Target, V-type proton ATPase subunit H: MDIRGAVDAAVPTNIIAAKAAEVRANLVNWQSYLQSQMISAEDCEFIKKFEVANSEEKQIILTKEGHQCAKTFLNLMAHISKEQTVQYILTLIDDTLQVMSEMMVEDIL

Starting antibody Fv, numbered sequentially along each chain: VH: EVQLVQSGAEVKKPGSSVKVSCKASGGTFDDYEYSWVRQAPGQGLEWMGGINFDVETLNYAQKFQGRVTITADESTSTAYMELSSLRSEDTAVYYCARADYSKDDDPPSWGQGTLVTVSS VL: NFMLTQPHSVSESPGKTVTISCTRSSGSISSYQVYWYQQRPGSAPTTVIYRNSDRPSGVPDRFSGSIDSSSNSASLTISGLKTEDEADYYCQSGGGSNGGRVFGGGTKLTVL

Here is the predicted structure of the unmutated complex.
Amino acid sequence: MDIRGAVDAAVPTNIIAAKAAEVRANLVNWQSYLQSQMISAEDCEFIKKFEVANSEEKQIILTKEGHQCAKTFLNLMAHISKEQTVQYILTLIDDTLQVMSEMMVEDIL
Amino acid sequence: EVQLVQSGAEVKKPGSSVKVSCKASGGTFDDYEYSWVRQAPGQGLEWMGGINFDVETLNYAQKFQGRVTITADESTSTAYMELSSLRSEDTAVYYCARADYSKDDDPPSWGQGTLVTVSS
Amino acid sequence: NFMLTQPHSVSESPGKTVTISCTRSSGSISSYQVYWYQQRPGSAPTTVIYRNSDRPSGVPDRFSGSIDSSSNSASLTISGLKTEDEADYYCQSGGGSNGGRVFGGGTKLTVL
């Protein structure tokens, strides 16, 4: 087994993680989207709450507001074309899937 | 202070196209949304579309989809609206409007309007 | 798409108060911010209210805007009416088809 091959496979993963962290650090000005009438107040309130919530808080939000979560992500992805904002939304969707996976594991155990 | 200066009045024949310009002064051109609104004689305001550089959107009202094209030239700080396949009912004053939605005290400002008359 | 319905005309005497309504036909009025524009005859529109209730610099504080979720409407209120307030007034909101913005039909204010 070639150890360099394994290290080379890890390099793309490390670059992806660094890029994702960079994307997460560049918060979106949701108020500007609201004021330009591009997003609704409901979607704006949800995304602002969700983006700052920790994993446990995200679980609570998804349990109580799963329908709104789905609506907000669908509405944002349908109407937003700015690459930086789309990438940021994708990181939040990834966070959501991670939280949902954790919720399913806890239910089994 | 914001000034939007639009191109002069035009007389067009049915079936032709018109391109109206809107030159902005003050501020950084791509910090803003530029909207196009028309007003037929004796009628209300009608939104046609807009280009927003901050959120990178280009939207057209469904009524004008396929006939309207909104563009911009950052180097000249000028927004454009082109309406094709003109009909007599397209006779109207065409306004551009500009807003910076990232600022608290920068409400929409309007150009002086451009009269486009479509007649045989 | 949705509609914003305004009265066609309103009139009132100098010094009195008038309210112009703007009713949204579908979706919630509170979901998208409402803007109000004044247009005097022969002139371009000017903004008198933005973000539901905010007043641009230079607009007198006798102009105010509000939202009423129960009637699904916005209102422009002008107190201490002056003859110079005689104009057409338009409300405007978002959430239309294709990210569309929609104007109300306009209200002609006459100051008698």

All structures and binding outcomes described here were predicted by computation, and none was measured.

The first mutant, light Ser31 to Leu, likely engaged the target less well than the starting design, which remained the reference. The serine had hydrogen-bonded to target Glu42 and paired backbone to backbone with target Ala41. The mutant could not be placed on the target with confidence, so its contacts were unknown, but losing the hydroxyl beside an acidic side chain was a plausible cost.

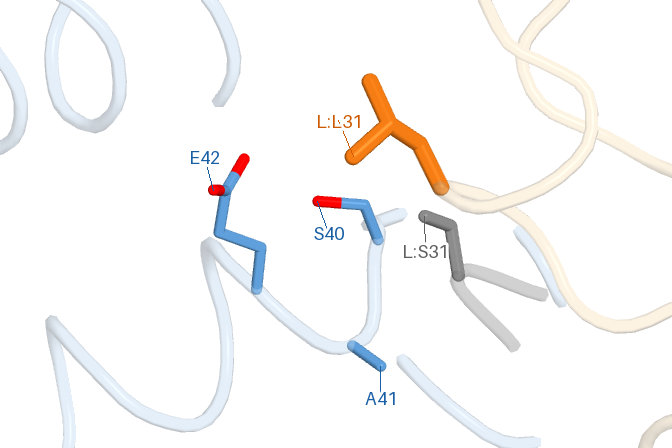
Light Ser31 to Leu, with the old side chain in gray, the new one in orange, and target Ser40, Ala41 and Glu42 in blue. Each close-up shows one of several predicted models, with close polar atoms joined by dashes; the text goes by what most predictions agree on, which may be fewer bonds.

Checked in silico, heavy Val55 to Leu with heavy Tyr101 to Phe looked like an upgrade and became the reference. Valine had rested against target Tyr33, and the longer leucine also reached Ser32. Phenylalanine kept the packing against target Gln35 and Ser36 and added backbone hydrogen bonds to Ser32 and Gln35, while heavy Lys103 gained a backbone bond to target Gln35. This mutant alone could not show which substitution mattered.

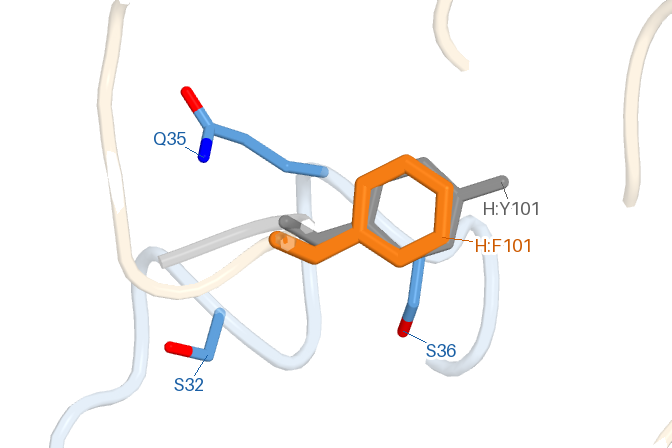
Heavy Tyr101 to Phe, with target Ser32, Gln35 and Ser36.

With heavy Asp54 to Gln and light Ser93 to Gln, predicted association was on par with the reference, and neither was kept. Neutral glutamine gave up the aspartate's salt bridge to target Lys82 but retained the backbone hydrogen bond. Light position 93 only grazed target Gln37 either way. New hydrogen bonds to target Ser36 and Gln37 may have offset the lost bridge and the thinner contact around Gln35.

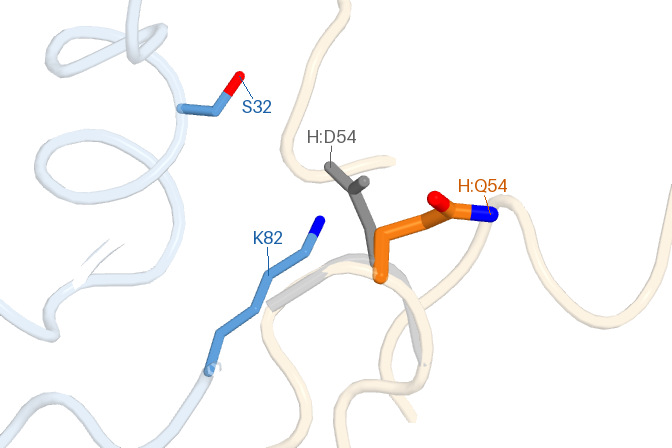
Heavy Asp54 to Gln, with target Ser32 and Lys82.

Following heavy Leu55 to Ser and heavy Phe101 to Leu, modelled binding was reduced, and the reference stood. Serine still touched target Tyr33 and gained a backbone bond with Lys82, but no longer packed against Ser32. Heavy Leu101 merely brushed target Ser32 and Ser36, without the phenylalanine's hold on Gln35. Both smaller side chains seemed to cover this target helix less fully.

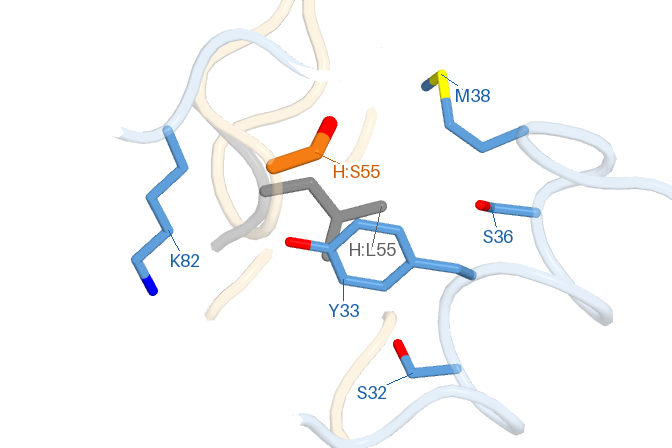
Heavy Leu55 to Ser, with target Ser32, Tyr33, Ser36, Met38 and Lys82.

Light Gly95 to Asn was expected to improve binding and was carried forward. Glycine had skimmed target Gln37, and asparagine made no lasting contact, so the benefit was probably indirect, perhaps a reshaping of CDR-L3 once a flexible glycine was gone. Light Ser97 now met target His79, light Gly99 bonded to the backbone of target Gln37, and heavy Glu33 bonded to target Ser36, although some contacts with target Gln35 and Ser81 lapsed.

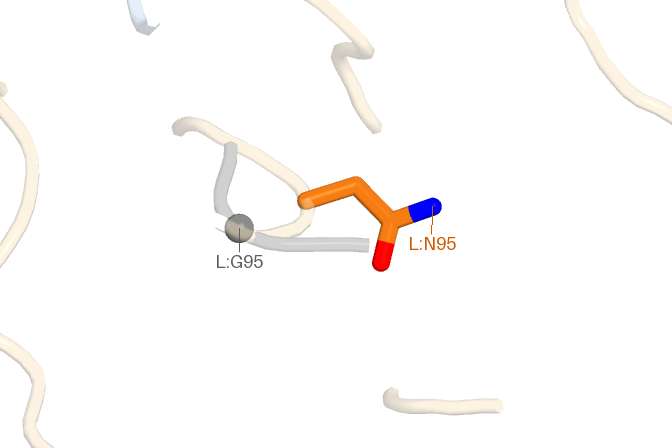
Light Gly95 to Asn, with no target residue near enough to be drawn.

Next came light Gly94 to Tyr with light Arg101 to Lys. Predicted affinity fell far below the reference, and the pair was dropped. Glycine had lain at the edge of target Gln37, with arginine packed against that residue. No reliable pose emerged to explain the result, though a bulky ring in place of glycine could have crowded or distorted the loop.

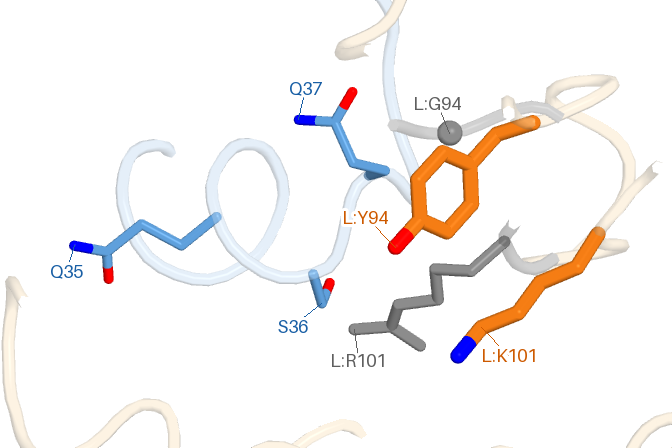
Light Gly94 to Tyr and light Arg101 to Lys, with target Gln35, Ser36 and Gln37.

For heavy Phe101 to Thr with light Tyr35 to Asn, engagement likely held steady, and the reference was unchanged. Threonine preserved the packing against target Gln35 and Ser36 and the backbone bond to Ser32, suggesting that a ring was not essential. Light position 35 made only marginal contact before and after. CDR-L3 exchanged several contacts, including that with target His79, for other hydrogen bonds to target Ser36 and Gln37.

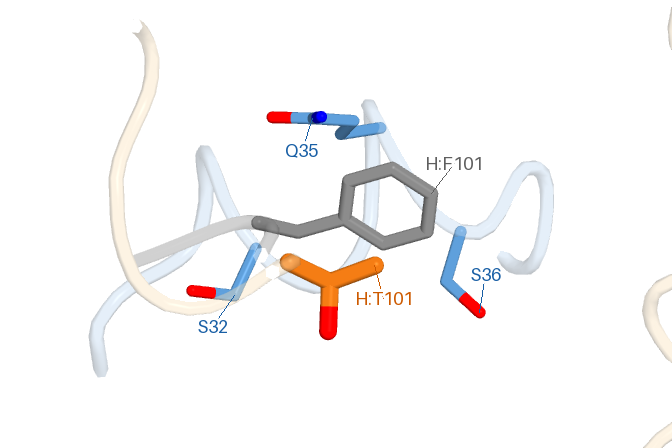
Heavy Phe101 to Thr, with target Ser32, Gln35 and Ser36.

Heavy Asp54 to Glu with light Arg101 to Leu looked like a downgrade in silico and was set aside. Glutamate kept the charge and the backbone bond to target Lys82, yet lost the salt bridge. Leucine lay against target Gln37 as arginine had, and light Gln33 came away from target Leu34. Since the heavy Gln54 mutant had lost the same bridge at no net cost, the bridge alone was an incomplete explanation.

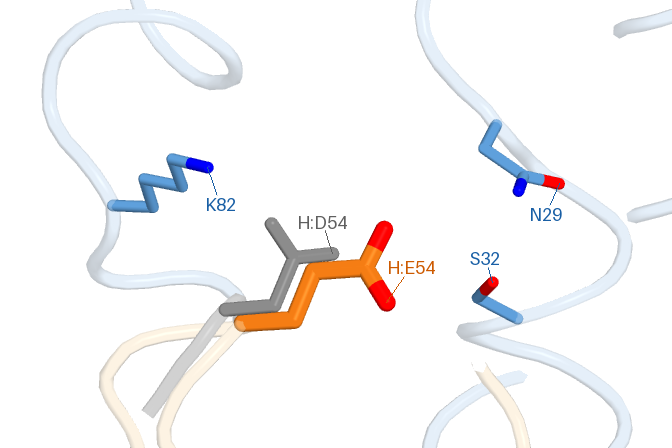
Heavy Asp54 to Glu, with target Asn29, Ser32 and Lys82.

For the mutant carrying heavy Ser102 to Asp and light Ser97 to Gly, computed association matched the reference, which was retained. Aspartate turned faint contacts with target Asn29 and Ser32 into hydrogen bonds. Glycine traded packing against target His79 for a backbone pairing with Met38. Other contacts formed around target Gln35 and Gln37, but heavy Glu33 and light Gly99 lost their bonds, and the changes apparently cancelled.

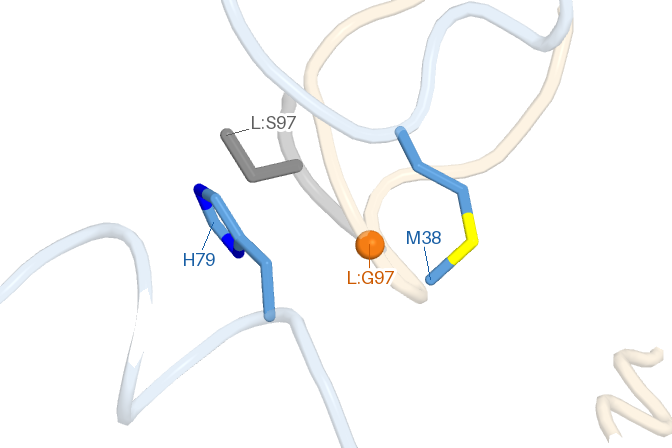
Light Ser97 to Gly, with the old binder laid onto the new pose beside target Met38 and His79.

After heavy Ser102 to Asp was paired with light Arg51 to Tyr, predicted binding was reduced, and neither was adopted. Aspartate again bonded to target Asn29 and Ser32, and tyrosine, like arginine, leaned on target Gln35. The surrounding contacts shifted much as in the previous mutant and did not explain the decline. The comparison cast suspicion on the tyrosine without isolating it.

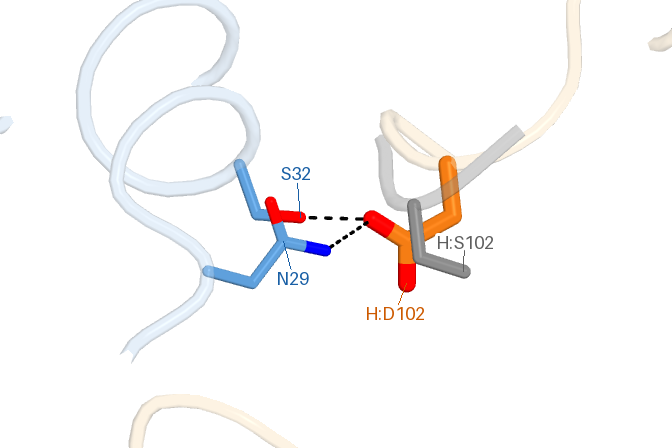
Heavy Ser102 to Asp, with target Asn29 and Ser32.

Light Gly99 to Leu with light Arg101 to Lys was expected to strengthen binding, and this mutant became the reference. Leucine lost the glycine's backbone bond with target Gln37 and found no stable partner. Lysine replaced the arginine's packing on target Gln37 with a hydrogen bond to the Ser36 backbone. Heavy Lys103, light Gln33 and light Tyr35 all gained contact with target Gln35. Because lysine was tolerated here, light Tyr94 seemed the likelier problem in their earlier pairing.

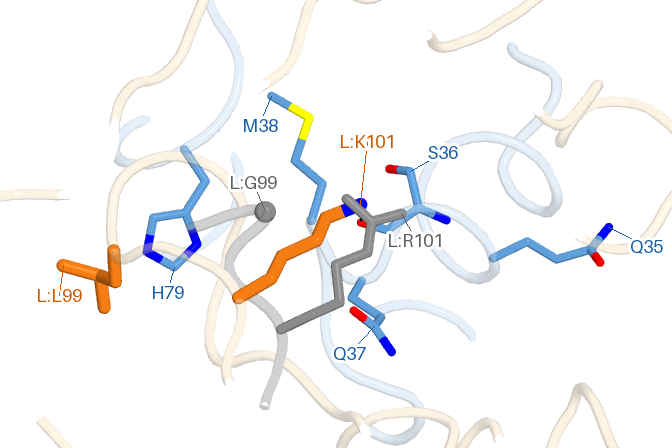
Light Arg101 to Lys and light Gly99 to Leu, with target Gln35, Ser36, Gln37, Met38 and His79.

Heavy Phe101 to Leu was then combined with light Tyr32 to Asp. Modelled affinity was sharply lowered, and the reference stayed. Leucine again only skimmed target Ser32 and Ser36. The light-chain tyrosine had spread across target Gln37, Ile39 and Ser40, whereas the short, charged aspartate hardly reached Ile39 and Ser40. New contacts with target Ser36 apparently could not make up for removing both rings.

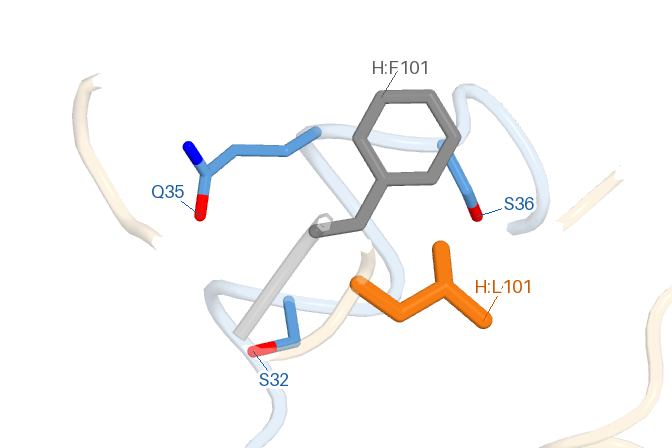
Heavy Phe101 to Leu, with target Ser32, Gln35 and Ser36.

With heavy Leu55 to Ile and heavy Glu56 to Gln, engagement likely faded greatly, and both were discarded. Isoleucine kept target Tyr33 and Met38 but missed Ser32. Glutamine still lay against target Lys82 but lacked the backbone bond to Ser81. Neighbouring heavy Asp54 also lost its salt bridge and backbone bond to target Lys82, suggesting that the altered branching or the missing charge had unsettled CDR-H2.

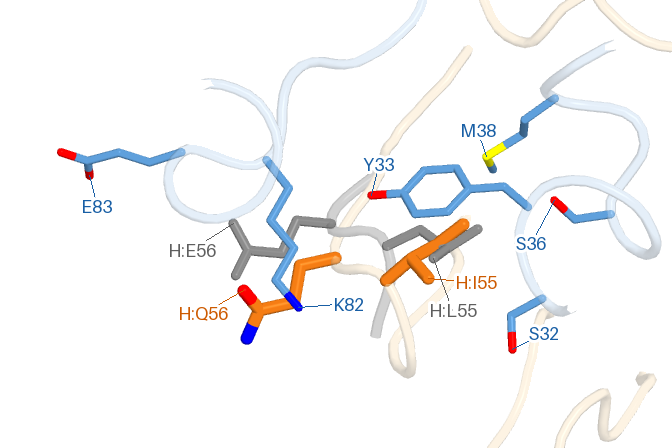
Heavy Leu55 to Ile and heavy Glu56 to Gln, with target Ser32, Tyr33, Met38 and Lys82.

Checked alone in silico, heavy Phe101 to Tyr looked like a wash, so phenylalanine stayed. Both rings covered target Ser32, Gln35 and Ser36, and the tyrosine mutant added a backbone bond to Ser32. The hydroxyl seemed to matter little, which pointed to heavy Leu55 as the likelier source of the second mutant's gain.

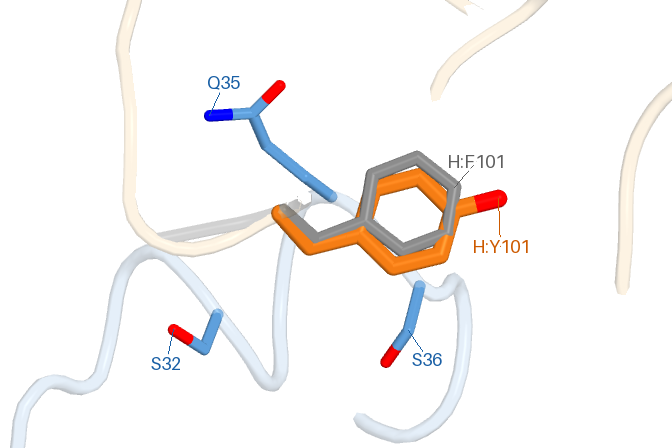
Heavy Phe101 to Tyr, with target Ser32, Gln35 and Ser36.

For heavy Leu55 to Val with heavy Glu56 to Asp, predicted association was strongly disfavored, and the reference held. Valine, like isoleucine, touched target Tyr33 and Met38 but not Ser32. Aspartate stayed against target Lys82 without the backbone bond to Ser81. The heavy Asp54 salt bridge disappeared, as did backbone bonds from heavy Ser102 and Lys103. Keeping the negative charge was evidently not enough when both side chains were shortened.

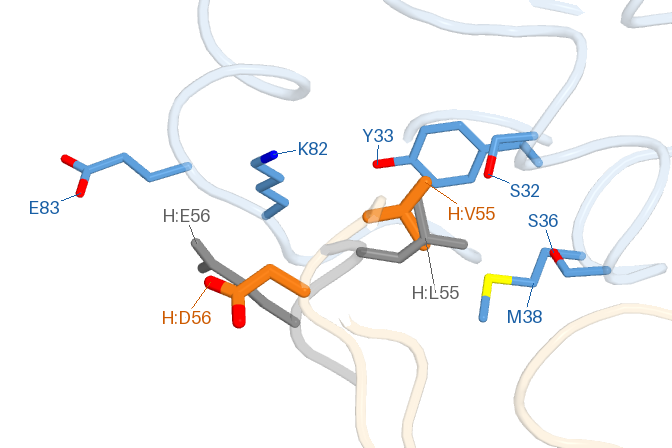
Heavy Leu55 to Val and heavy Glu56 to Asp, with target Ser32, Tyr33, Met38 and Lys82.

Following heavy Glu56 to Trp and light Arg51 to Tyr, computed binding was reduced, and neither was retained. Tryptophan preserved the contacts with target Ser81 and Lys82. The tyrosine and heavy Asp104 gained hydrogen bonds to target Gln35, but heavy Phe101 and Lys103 lost their backbone bonds to it, and light Gln33 its packing. That rearrangement, or the removal of an acid beside target Lys82, may have been responsible.

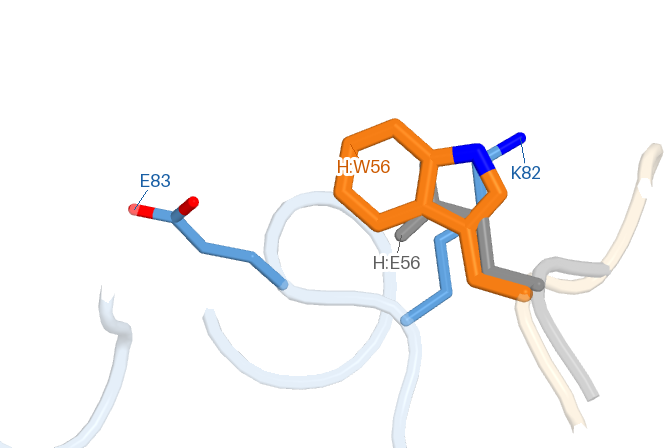
Heavy Glu56 to Trp, with target Lys82 and Glu83.

Heavy Phe101 to Val with light Ser93 to Phe was expected to weaken binding severely and was not kept. Valine touched target Ser32 and Gln35 but lost the packing on Ser36 and the backbone bond to Gln35. The new light-chain ring, like serine, scarcely met target Gln37. Heavy Asp54 and Glu56 both let go of target Lys82, hinting at a wider shift in the pose.

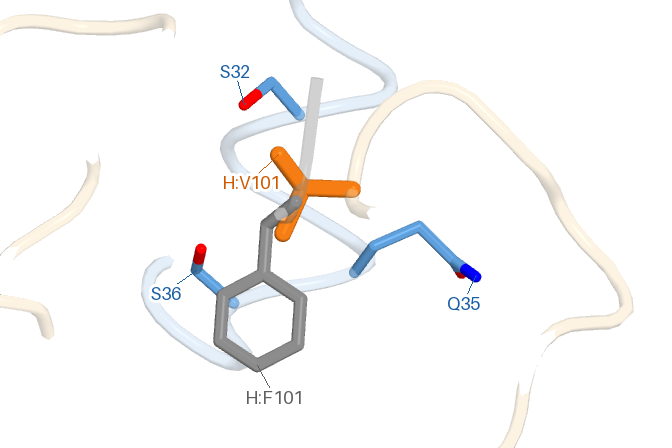
Heavy Phe101 to Val, with target Ser32, Gln35 and Ser36.

The best design overall carried heavy Val55 to Leu, heavy Tyr101 to Phe, light Gly95 to Asn, light Gly99 to Leu and light Arg101 to Lys. It was predicted to bind far better than the start, with a confidently modelled interface.

Its sequence: VH: EVQLVQSGAEVKKPGSSVKVSCKASGGTFDDYEYSWVRQAPGQGLEWMGGINFDLETLNYAQKFQGRVTITADESTSTAYMELSSLRSEDTAVYYCARADFSKDDDPPSWGQGTLVTVSS VL: NFMLTQPHSVSESPGKTVTISCTRSSGSISSYQVYWYQQRPGSAPTTVIYRNSDRPSGVPDRFSGSIDSSSNSASLTISGLKTEDEADYYCQSGNGSNLGKVFGGGTKLTVL

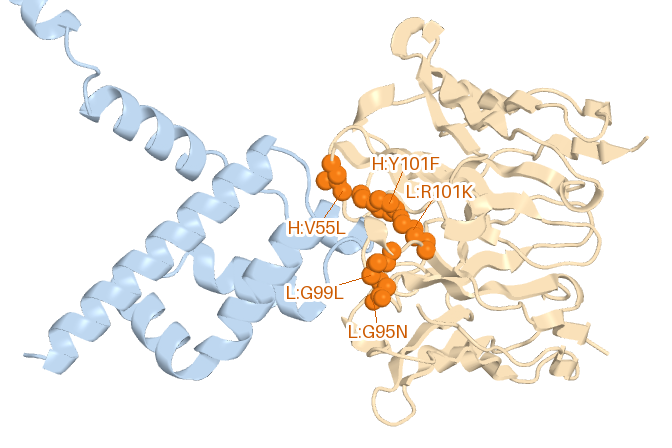
The whole final complex, with the target in pale blue, the binder in pale orange and the side chains that differ from the start as orange spheres.

The predictions favored a binder that covered the target helix from Gln31 to Ser36, followed the adjoining stretch to Glu42, and held Ser81 and Lys82. On the heavy chain, they preferred leucine at 55, spanning target Ser32, Tyr33 and Met38, flanked by acidic heavy Asp54 and Glu56 facing target Lys82. Heavy position 101 suited a side chain that packed against both Gln35 and Ser36 of the target, as Phe, Tyr and, in one paired mutant, Thr did. On the light chain, they favored small, polar Ser31 beside target Glu42, aromatic Tyr32 across the target loop, and Arg51 against target Gln35. Light Asn95, and light Leu99 together with Lys101, suggested that loop shape mattered alongside direct contact, since of these only the lysine steadily touched the target.

The predictions disfavored leucine at light 31. Less certainly, because the substitutions came in pairs, they also disfavored shorter or beta-branched residues at heavy 55, replacement of heavy Glu56, Leu or Val at heavy 101, Asp at light 32, aromatic rings at light 51, 93 or 94, and heavy Glu54 combined with light Leu101. Extra hydrogen bonds alone were no dependable route to better predicted binding.